Design review of a minibinder against LumQ

The target is the HTH araC/xylS-type domain of the probable transcriptional regulator LumQ from Photobacterium leiognathi.

Target sequence: VLIDNYIEQHLQKKISVAELSSVAFLAQSQFYALFKSQMGITPHQYVLRKRLDLAKQLIAERQKPLSQVAQLCGFSSQSSFSQAFRRLYGMSPTRYQFF

Starting binder sequence: MSVEEEIRALDEALRVQEDRLDDLDRVIGRYIAKIRRGGPGALSEEERRAYASAIKRAVEVEQIIYLLEVAIEELRQ

The two are predicted to dock like this:
């Protein structure tokens, strides 16, 4: 079964390369190289991207403060969330929530 | 030091490791692109060792990131 499904089901908690490689039945280095080759980005970057996609949906619903959105999406802090969000979407989550 | 100060220090360490992973990602990506253009033999023995070393280091950095994230979460509980 696909790693994508596993990541989506576990976005709210910390996910390790060891965990992902185990799901894929590969040694960690083999998993990492294959993942990077197929996806073009690292496992960490992929998980961050999925978390940010979820965060964008939650912000659009306008039901939760940004600190709670960050926590629900598995970010360690609102600062880390804001920086990652800006890096991927080009604007802060604060600005995004008003447009 | 306070819990908030500890969390800030761990957050800073996390950002350092994410920058390291970005650097490794670029190095690994160059080798992958070279293999795609020229096939498996495109890398010299020296390049193959550097590629394998970069992969191993990237896996180690990913583990450090995981442990930092776990530590921050435990402090927030």
């Amino acid at each position: 079964v696909l790693i994508d499904n596993y990541i989506e089901q576990h976005l709210q908690k910390k996910i390790s390369v060891a965990e992902l490689s185990s799901v894929a039945f590969l040694a960690q280095s083999q998993f990492y190289a294959l993942f990077k080759s197929q996806m073009g980005i690292t496992p960490h970057q992929y998980v961050l991207r999925k978390r940010l996609d979820l965060a964008k949906q939650l912000i659009a619903e306008r039901q939760k403060p940004l600190s709670q959105v960050a926590q629900l999406c598995g970010f360690s802090s609102q600062s880390s969330f804001s920086q990652a969000f800006r890096r991927l979407y080009g604007m802060s989550p604060t600005r995004y929530q008003f447009f | 030091m306070s819990v908030e100060e500890e969390i800030r220090a761990l957050d800073e360490a996390l950002r350092v490791q994410e920058d390291r992973l970005d650097d490794l990602d670029r190095v690994i990506g160059r080798y992958i692109a070279k293999i795609r253009r020229g096939g498996p033999g495109a890398l010299s023995e020296e390049e193959r060792r550097a590629y394998a070393s970069a992969i191993k280091r990237a896996v180690e950095v990913e583990q450090i990131i995981y442990l930092l994230e776990v530590a921050i979460e435990e402090l927030r509980q």

All structures and effects on binding described here are computed predictions, not measurements.

The first candidate makes the binder mutations D11S and R76H, and the predicted effect is negative. In the starting design, D11 on helix 1 hydrogen bonds to target S77 and S80, while R76 on helix 2 bonds to the backbone of target S76. The shorter replacements may not reach these partners, but the candidate cannot be placed reliably on the target, so its contacts are unknown. The starting design remains the current lead.

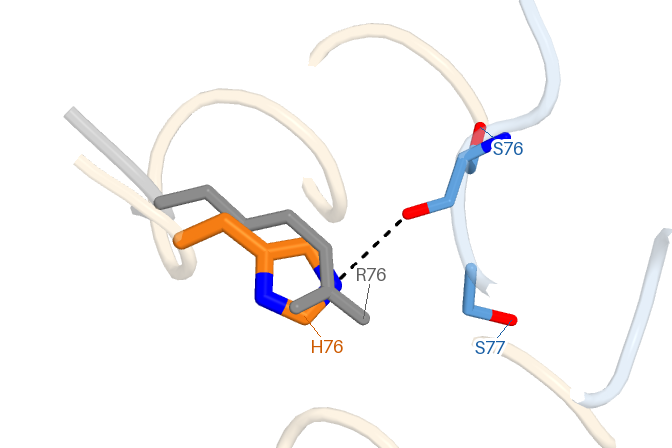
R76H beside target S76 and S77, with the old side chain in gray, the new one in orange and target residues in blue. The close-ups each come from a single predicted structure, whose polar contacts are dashed; the text counts only contacts that most of the models share.

Pairing E62Y with Y66H on helix 2 has a strongly negative predicted effect. E62 lies against target V17, Y32, P43 and H44 and hydrogen bonds to the H44 backbone, while binder Y66 covers the target loop from K14 to S16. No dependable binding arrangement emerges for the candidate. Tyrosine may be too bulky for the glutamate's site, and histidine offers the loop a smaller ring.

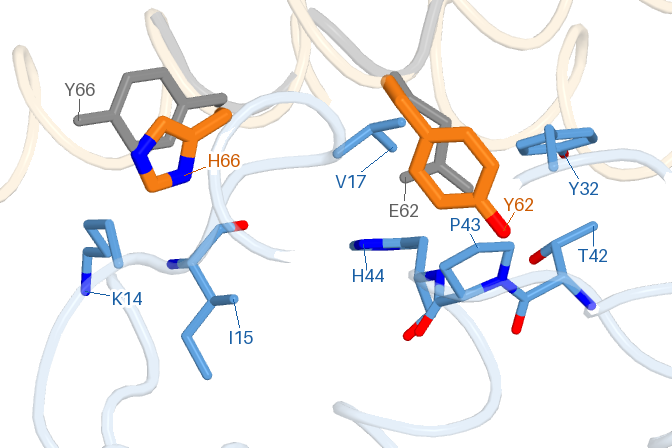
E62Y and Y66H overlaid on the earlier design's pose, with target K14, I15, V17, Y32 and H44.

With V59I and E74R, both on helix 2, the predicted effect is positive. V59 touches target Q28 and Y32, and isoleucine, one carbon larger, keeps both while reaching V17 and S29. Binder E62 also gains a hydrogen bond to target Y32. Position 74 has no consistent contact before or after, so fuller packing at 59 is the likelier explanation, although neither mutation is tested alone. This candidate becomes the current lead.

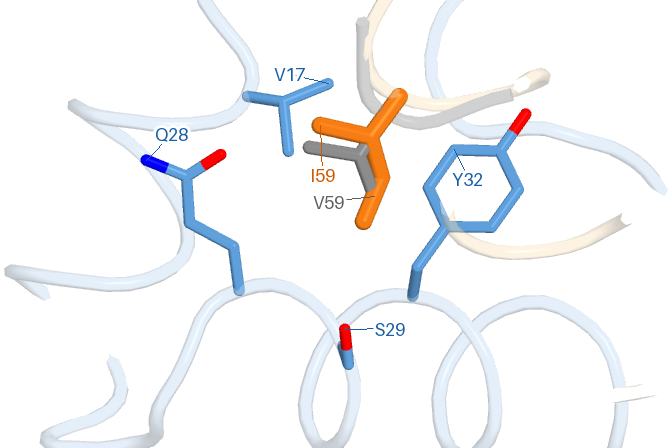
V59I among target V17, Q28, S29 and Y32.

The next candidate combines D25T and Y66F, with a strongly negative predicted effect. D25 on helix 1 forms a salt bridge with target K36 and rests against T42, and a neutral threonine cannot supply that charge pairing. Phenylalanine keeps the ring at binder position 66 but drops its hydroxyl. The lost charge is a plausible cause, but the modelled complex is too uncertain to show which change matters.

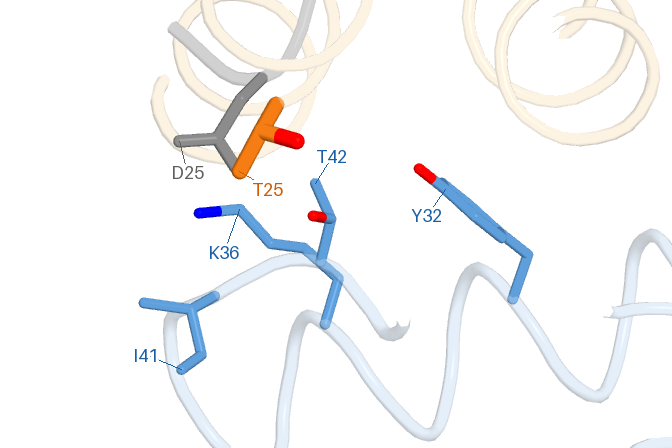
D25T overlaid on the earlier design's pose, with target Y32, K36, I41 and T42.

For I59E with E73L, the predicted effect is strongly negative. I59 fits against target V17, Q28, S29 and Y32, whereas binder E73 only grazes target K14. The new contacts cannot be read with confidence. One reasonable inference is that glutamate at 59 would have to shed water in a site that offers no positive charge in return.

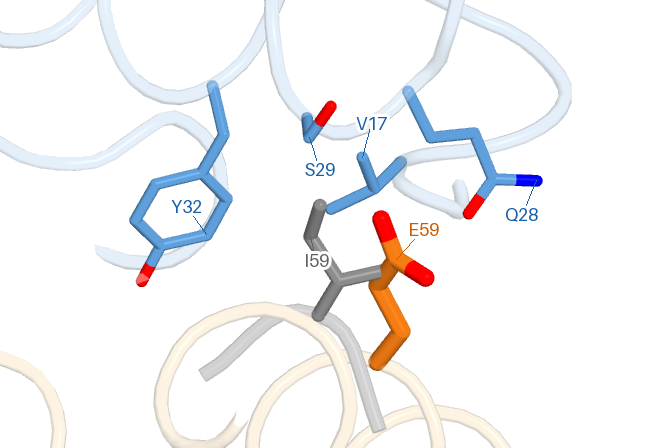
I59E with target V17, Q28, S29 and Y32.

Introducing D22L and A58R together gives a large negative predicted effect. D22 on helix 1 hydrogen bonds to target Q45, and the small A58 on helix 2 sits against target Y32. A leucine side chain cannot make that bond, and arginine may crowd the aromatic ring. Without a reliable placement of the binder, either could be responsible.

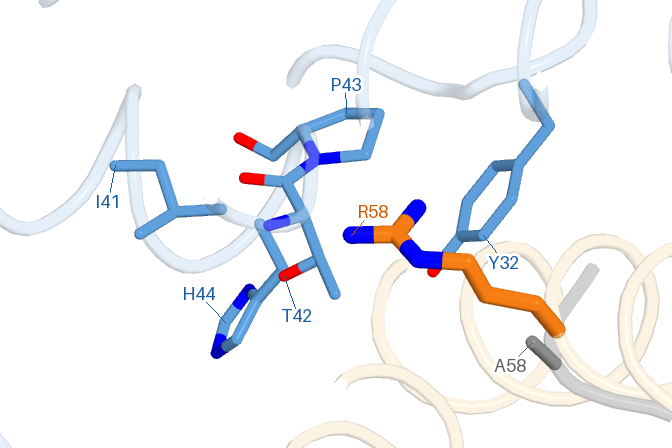
A58R overlaid on the earlier design's pose, with target Y32 and I41 through H44.

The single mutation E18T has a strongly negative predicted effect. E18 on helix 1 both leans on target H44 and hydrogen bonds to it, and with threonine there the binder finds no convincing position. Since nothing else changes, the loss belongs to this mutation. A short, branched side chain probably cannot reach the histidine as glutamate does, and it is also less favorable in a helix.

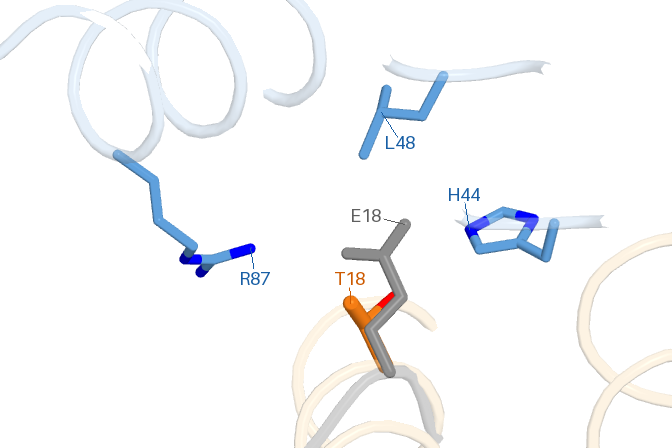
E18T near target H44, L48 and R87.

When E18Y is combined with L21S, the predicted effect is also strongly negative. Both original residues meet target H44, and binder L21 contacts target T42 as well. The candidate's interface is unresolved, but exchanging a carboxylate for a large ring and a leucine for a small polar group plausibly disrupts both bonding and packing around the histidine.

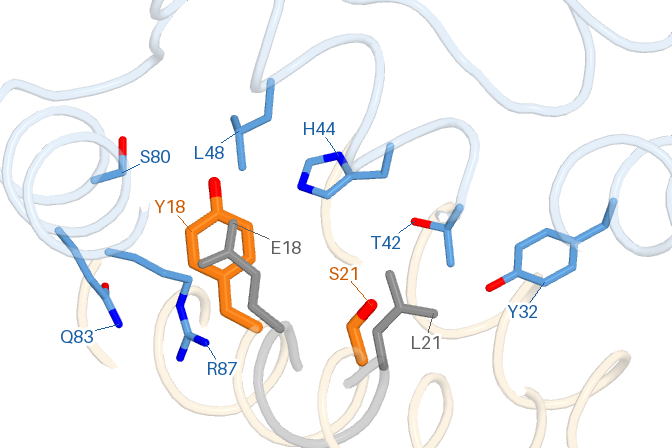
E18Y and L21S with nearby target residues, including T42, H44 and L48.

D11S returns alongside I32M, and the predicted effect is negative. On helix 1, M32 keeps the isoleucine's contacts with target K36 and S37 and adds A33, while binder I28 gains contact with K36. However, S11 loses the hydrogen bonds to target S77 and S80, binder R36 loses its bond to the target S37 backbone, and binder I55 parts from target A33. The added packing apparently does not cover these losses. Both candidates containing D11S fall behind, which casts suspicion on serine without isolating it.

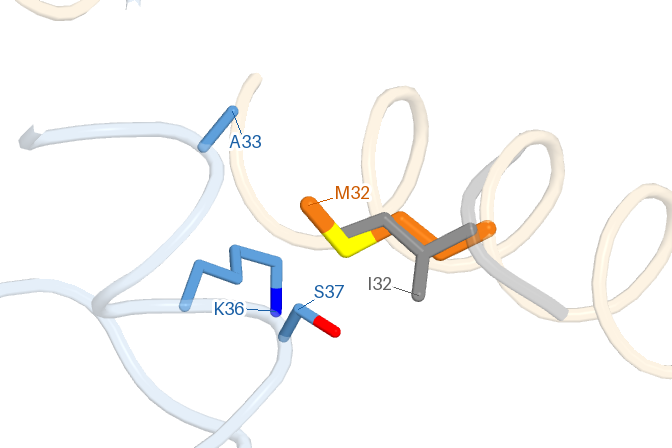
I32M beside target A33, K36 and S37.

A candidate carrying L21E and E62I shows a strongly negative predicted effect. L21 provides a nonpolar surface for target T42 and H44, while E62 hydrogen bonds to target Y32 and the H44 backbone. The mutations put charge where there was packing and hydrocarbon where there were hydrogen bonds. No trustworthy complex results, suggesting that the placement of polar and nonpolar groups around H44 matters.

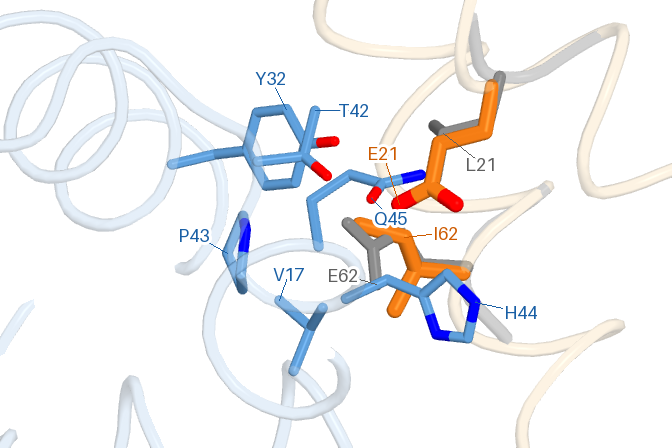
E62I and L21E overlaid on the earlier design's pose, with target V17, Y32 and T42 through Q45.

On its own, R76Q at the end of helix 2 has a positive predicted effect. Glutamine gives up the arginine's hydrogen bond to the target S76 backbone but stays against S77. Elsewhere, binder E69 gains a backbone hydrogen bond with target S76, and binder E73 forms a salt bridge with target K14. The benefit may therefore be indirect, with a shorter, neutral side chain letting this end of the helix settle differently. R76Q joins the current lead.

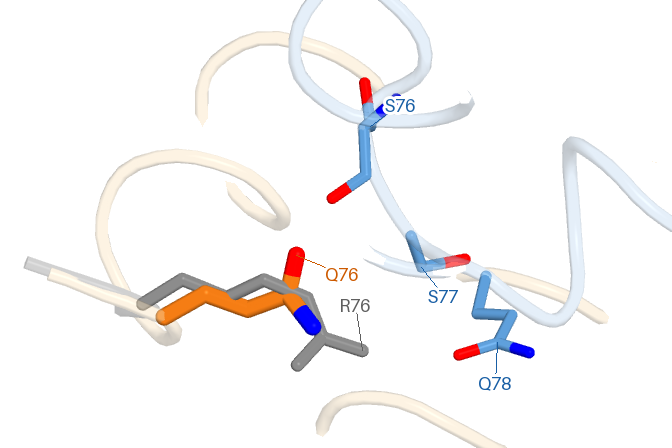
R76Q next to target S76, S77 and Q78.

Together, D11Q and Y66L produce a strongly negative predicted effect. Glutamine changes the length and charge of the side chain that bonds to target S77 and S80, and leucine removes the ring lying along target K14, I15 and S16. The candidate has no well-defined bound position. Every replacement of binder Y66 accompanies a large loss, though always with a second mutation.

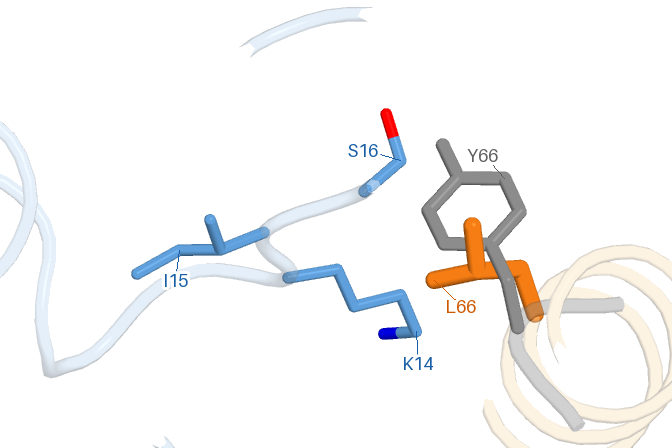
Y66L beside target K14, I15 and S16.

On helix 1, R15F and I28M are tried together, and the predicted effect is positive. R15 contacts target Q83 in the current lead, while phenylalanine covers both S80 and Q83. I28 only brushes target Y32 and K36, but the longer, flexible methionine settles against both. Better packing at the two sites seems to outweigh the loss of hydrogen bonds from binder D11 to target S80 and from binder E69 to target S76. The credit cannot be divided, and both mutations enter the current lead.

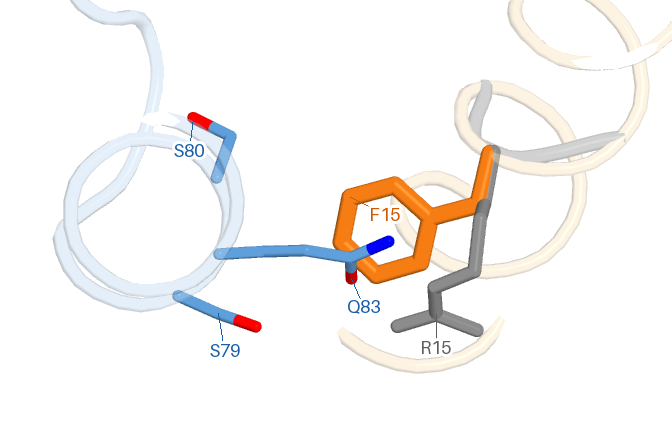
R15F with target S79, S80 and Q83.

The predicted effect of Y51L with E69Q, both on helix 2, is strongly negative. Y51 has only a marginal contact with target A33, and leucine makes no consistent one. Q69 touches target K14 as the glutamate does, and binder F15 loses contact with target S80. Removing a negative charge beside the lysine may contribute, but these small contact changes do not explain so large a loss.

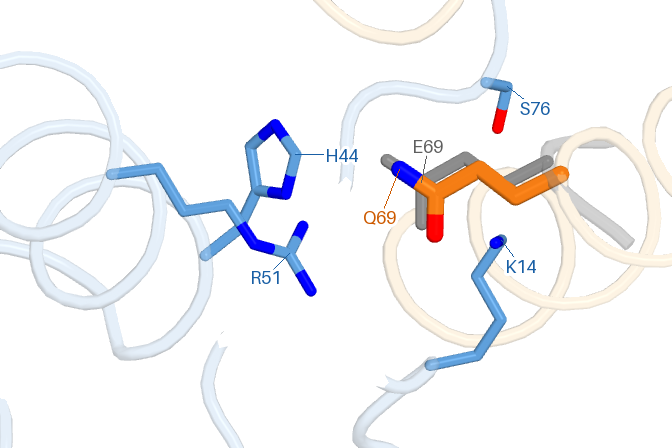
E69Q with target K14, H44, R51 and S76.

Tested alone, I59Y has a strongly negative predicted effect. In the current lead, I59 contacts target Q28, S29 and Y32. Tyrosine trades S29 for V17 and hydrogen bonds to Q28, and further bonds appear between binder D25 and target K36 and between binder E62 and target T42. Yet binder I55 loses target S29, and binder V70 and E73 both lose their packing against target K14. The large ring may displace helix 2, at a cost that extra hydrogen bonds do not repay.

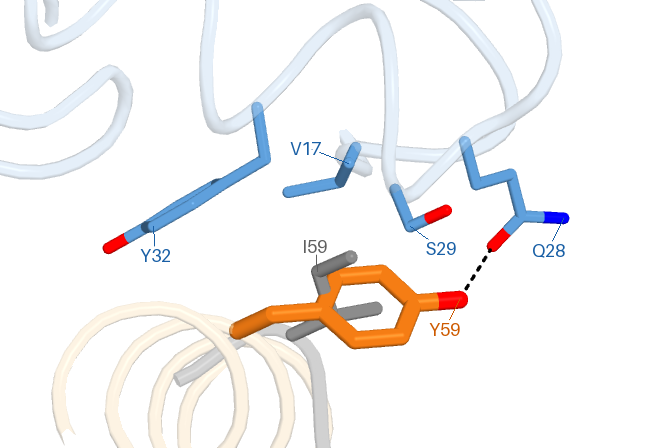
I59Y among target V17, Q28, S29 and Y32.

For D22T with I72Y, the predicted effect is roughly neutral. D22 hydrogen bonds to target Q45 and forms a salt bridge with R87, whereas threonine scarcely reaches Q45. On helix 2, Y72 rests on target S76 as isoleucine does. Binder Q63 gains a hydrogen bond to target Q28, while binder E73 loses packing against target K14. Either the D22 contacts are dispensable or the other changes compensate. The current lead is kept.

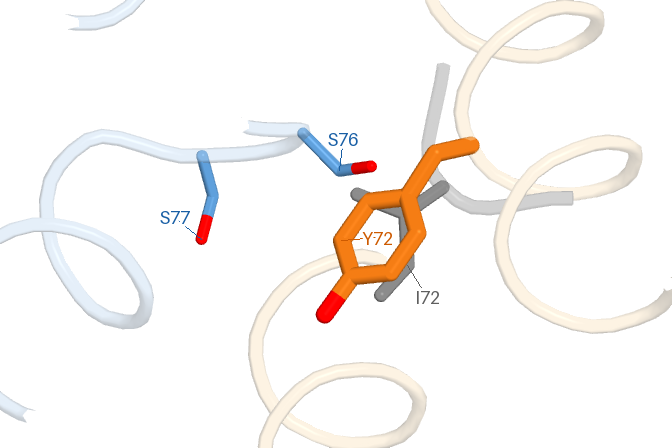
I72Y beside target S76 and S77.

Combining A58L and E62M gives a strongly negative predicted effect. Both original residues contact target Y32. Leucine needs more room there than alanine, and methionine cannot reproduce the glutamate's hydrogen bonds to target Y32 and the H44 backbone. Crowding and lost bonding are both plausible, but the binder's placement is too uncertain to confirm either.

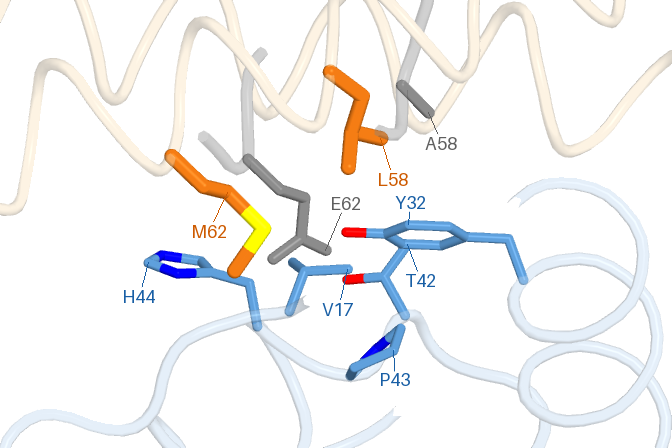
E62M and A58L with target V17, Y32, T42, P43 and H44.

The best design overall carries R15F, I28M, V59I, E74R and R76Q. Its predicted binding is far better than that of the starting design, and its interface is modelled with confidence.

Final binder sequence: MSVEEEIRALDEALFVQEDRLDDLDRVMGRYIAKIRRGGPGALSEEERRAYASAIKRAIEVEQIIYLLEVAIERLQQ

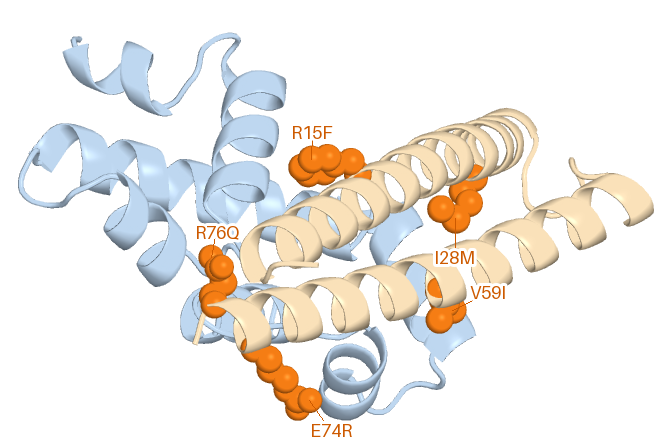
The whole final complex, with the target in pale blue, the binder in pale orange and side chains that differ from the start as orange spheres.

The predictions favor a binder whose two helices fit closely around target Y32 and H44. On the binder, that means glutamate at 18 and 62 for hydrogen bonding, leucine at 21 for packing, a small residue at 58 and a medium-sized hydrophobic one, such as isoleucine, at 59. Single mutations support the choices of glutamate over threonine at 18 and isoleucine over tyrosine at 59, while the rest are inferred from pairs.

Around this center, the favored design places F15 against target S80 and Q83, M28 against target Y32 and K36, and Y66 along the target loop from K14 to S16. Its acidic residues D11, D25 and E73 meet target S77, K36 and K14, respectively. Glutamine is preferred to arginine at binder position 76, and positions 22 and 72 tolerate at least one joint change. The predictions argue against added bulk at binder positions 58 and 62, a large ring or a charge at 59, and removal of the carboxylates that bond to target H44.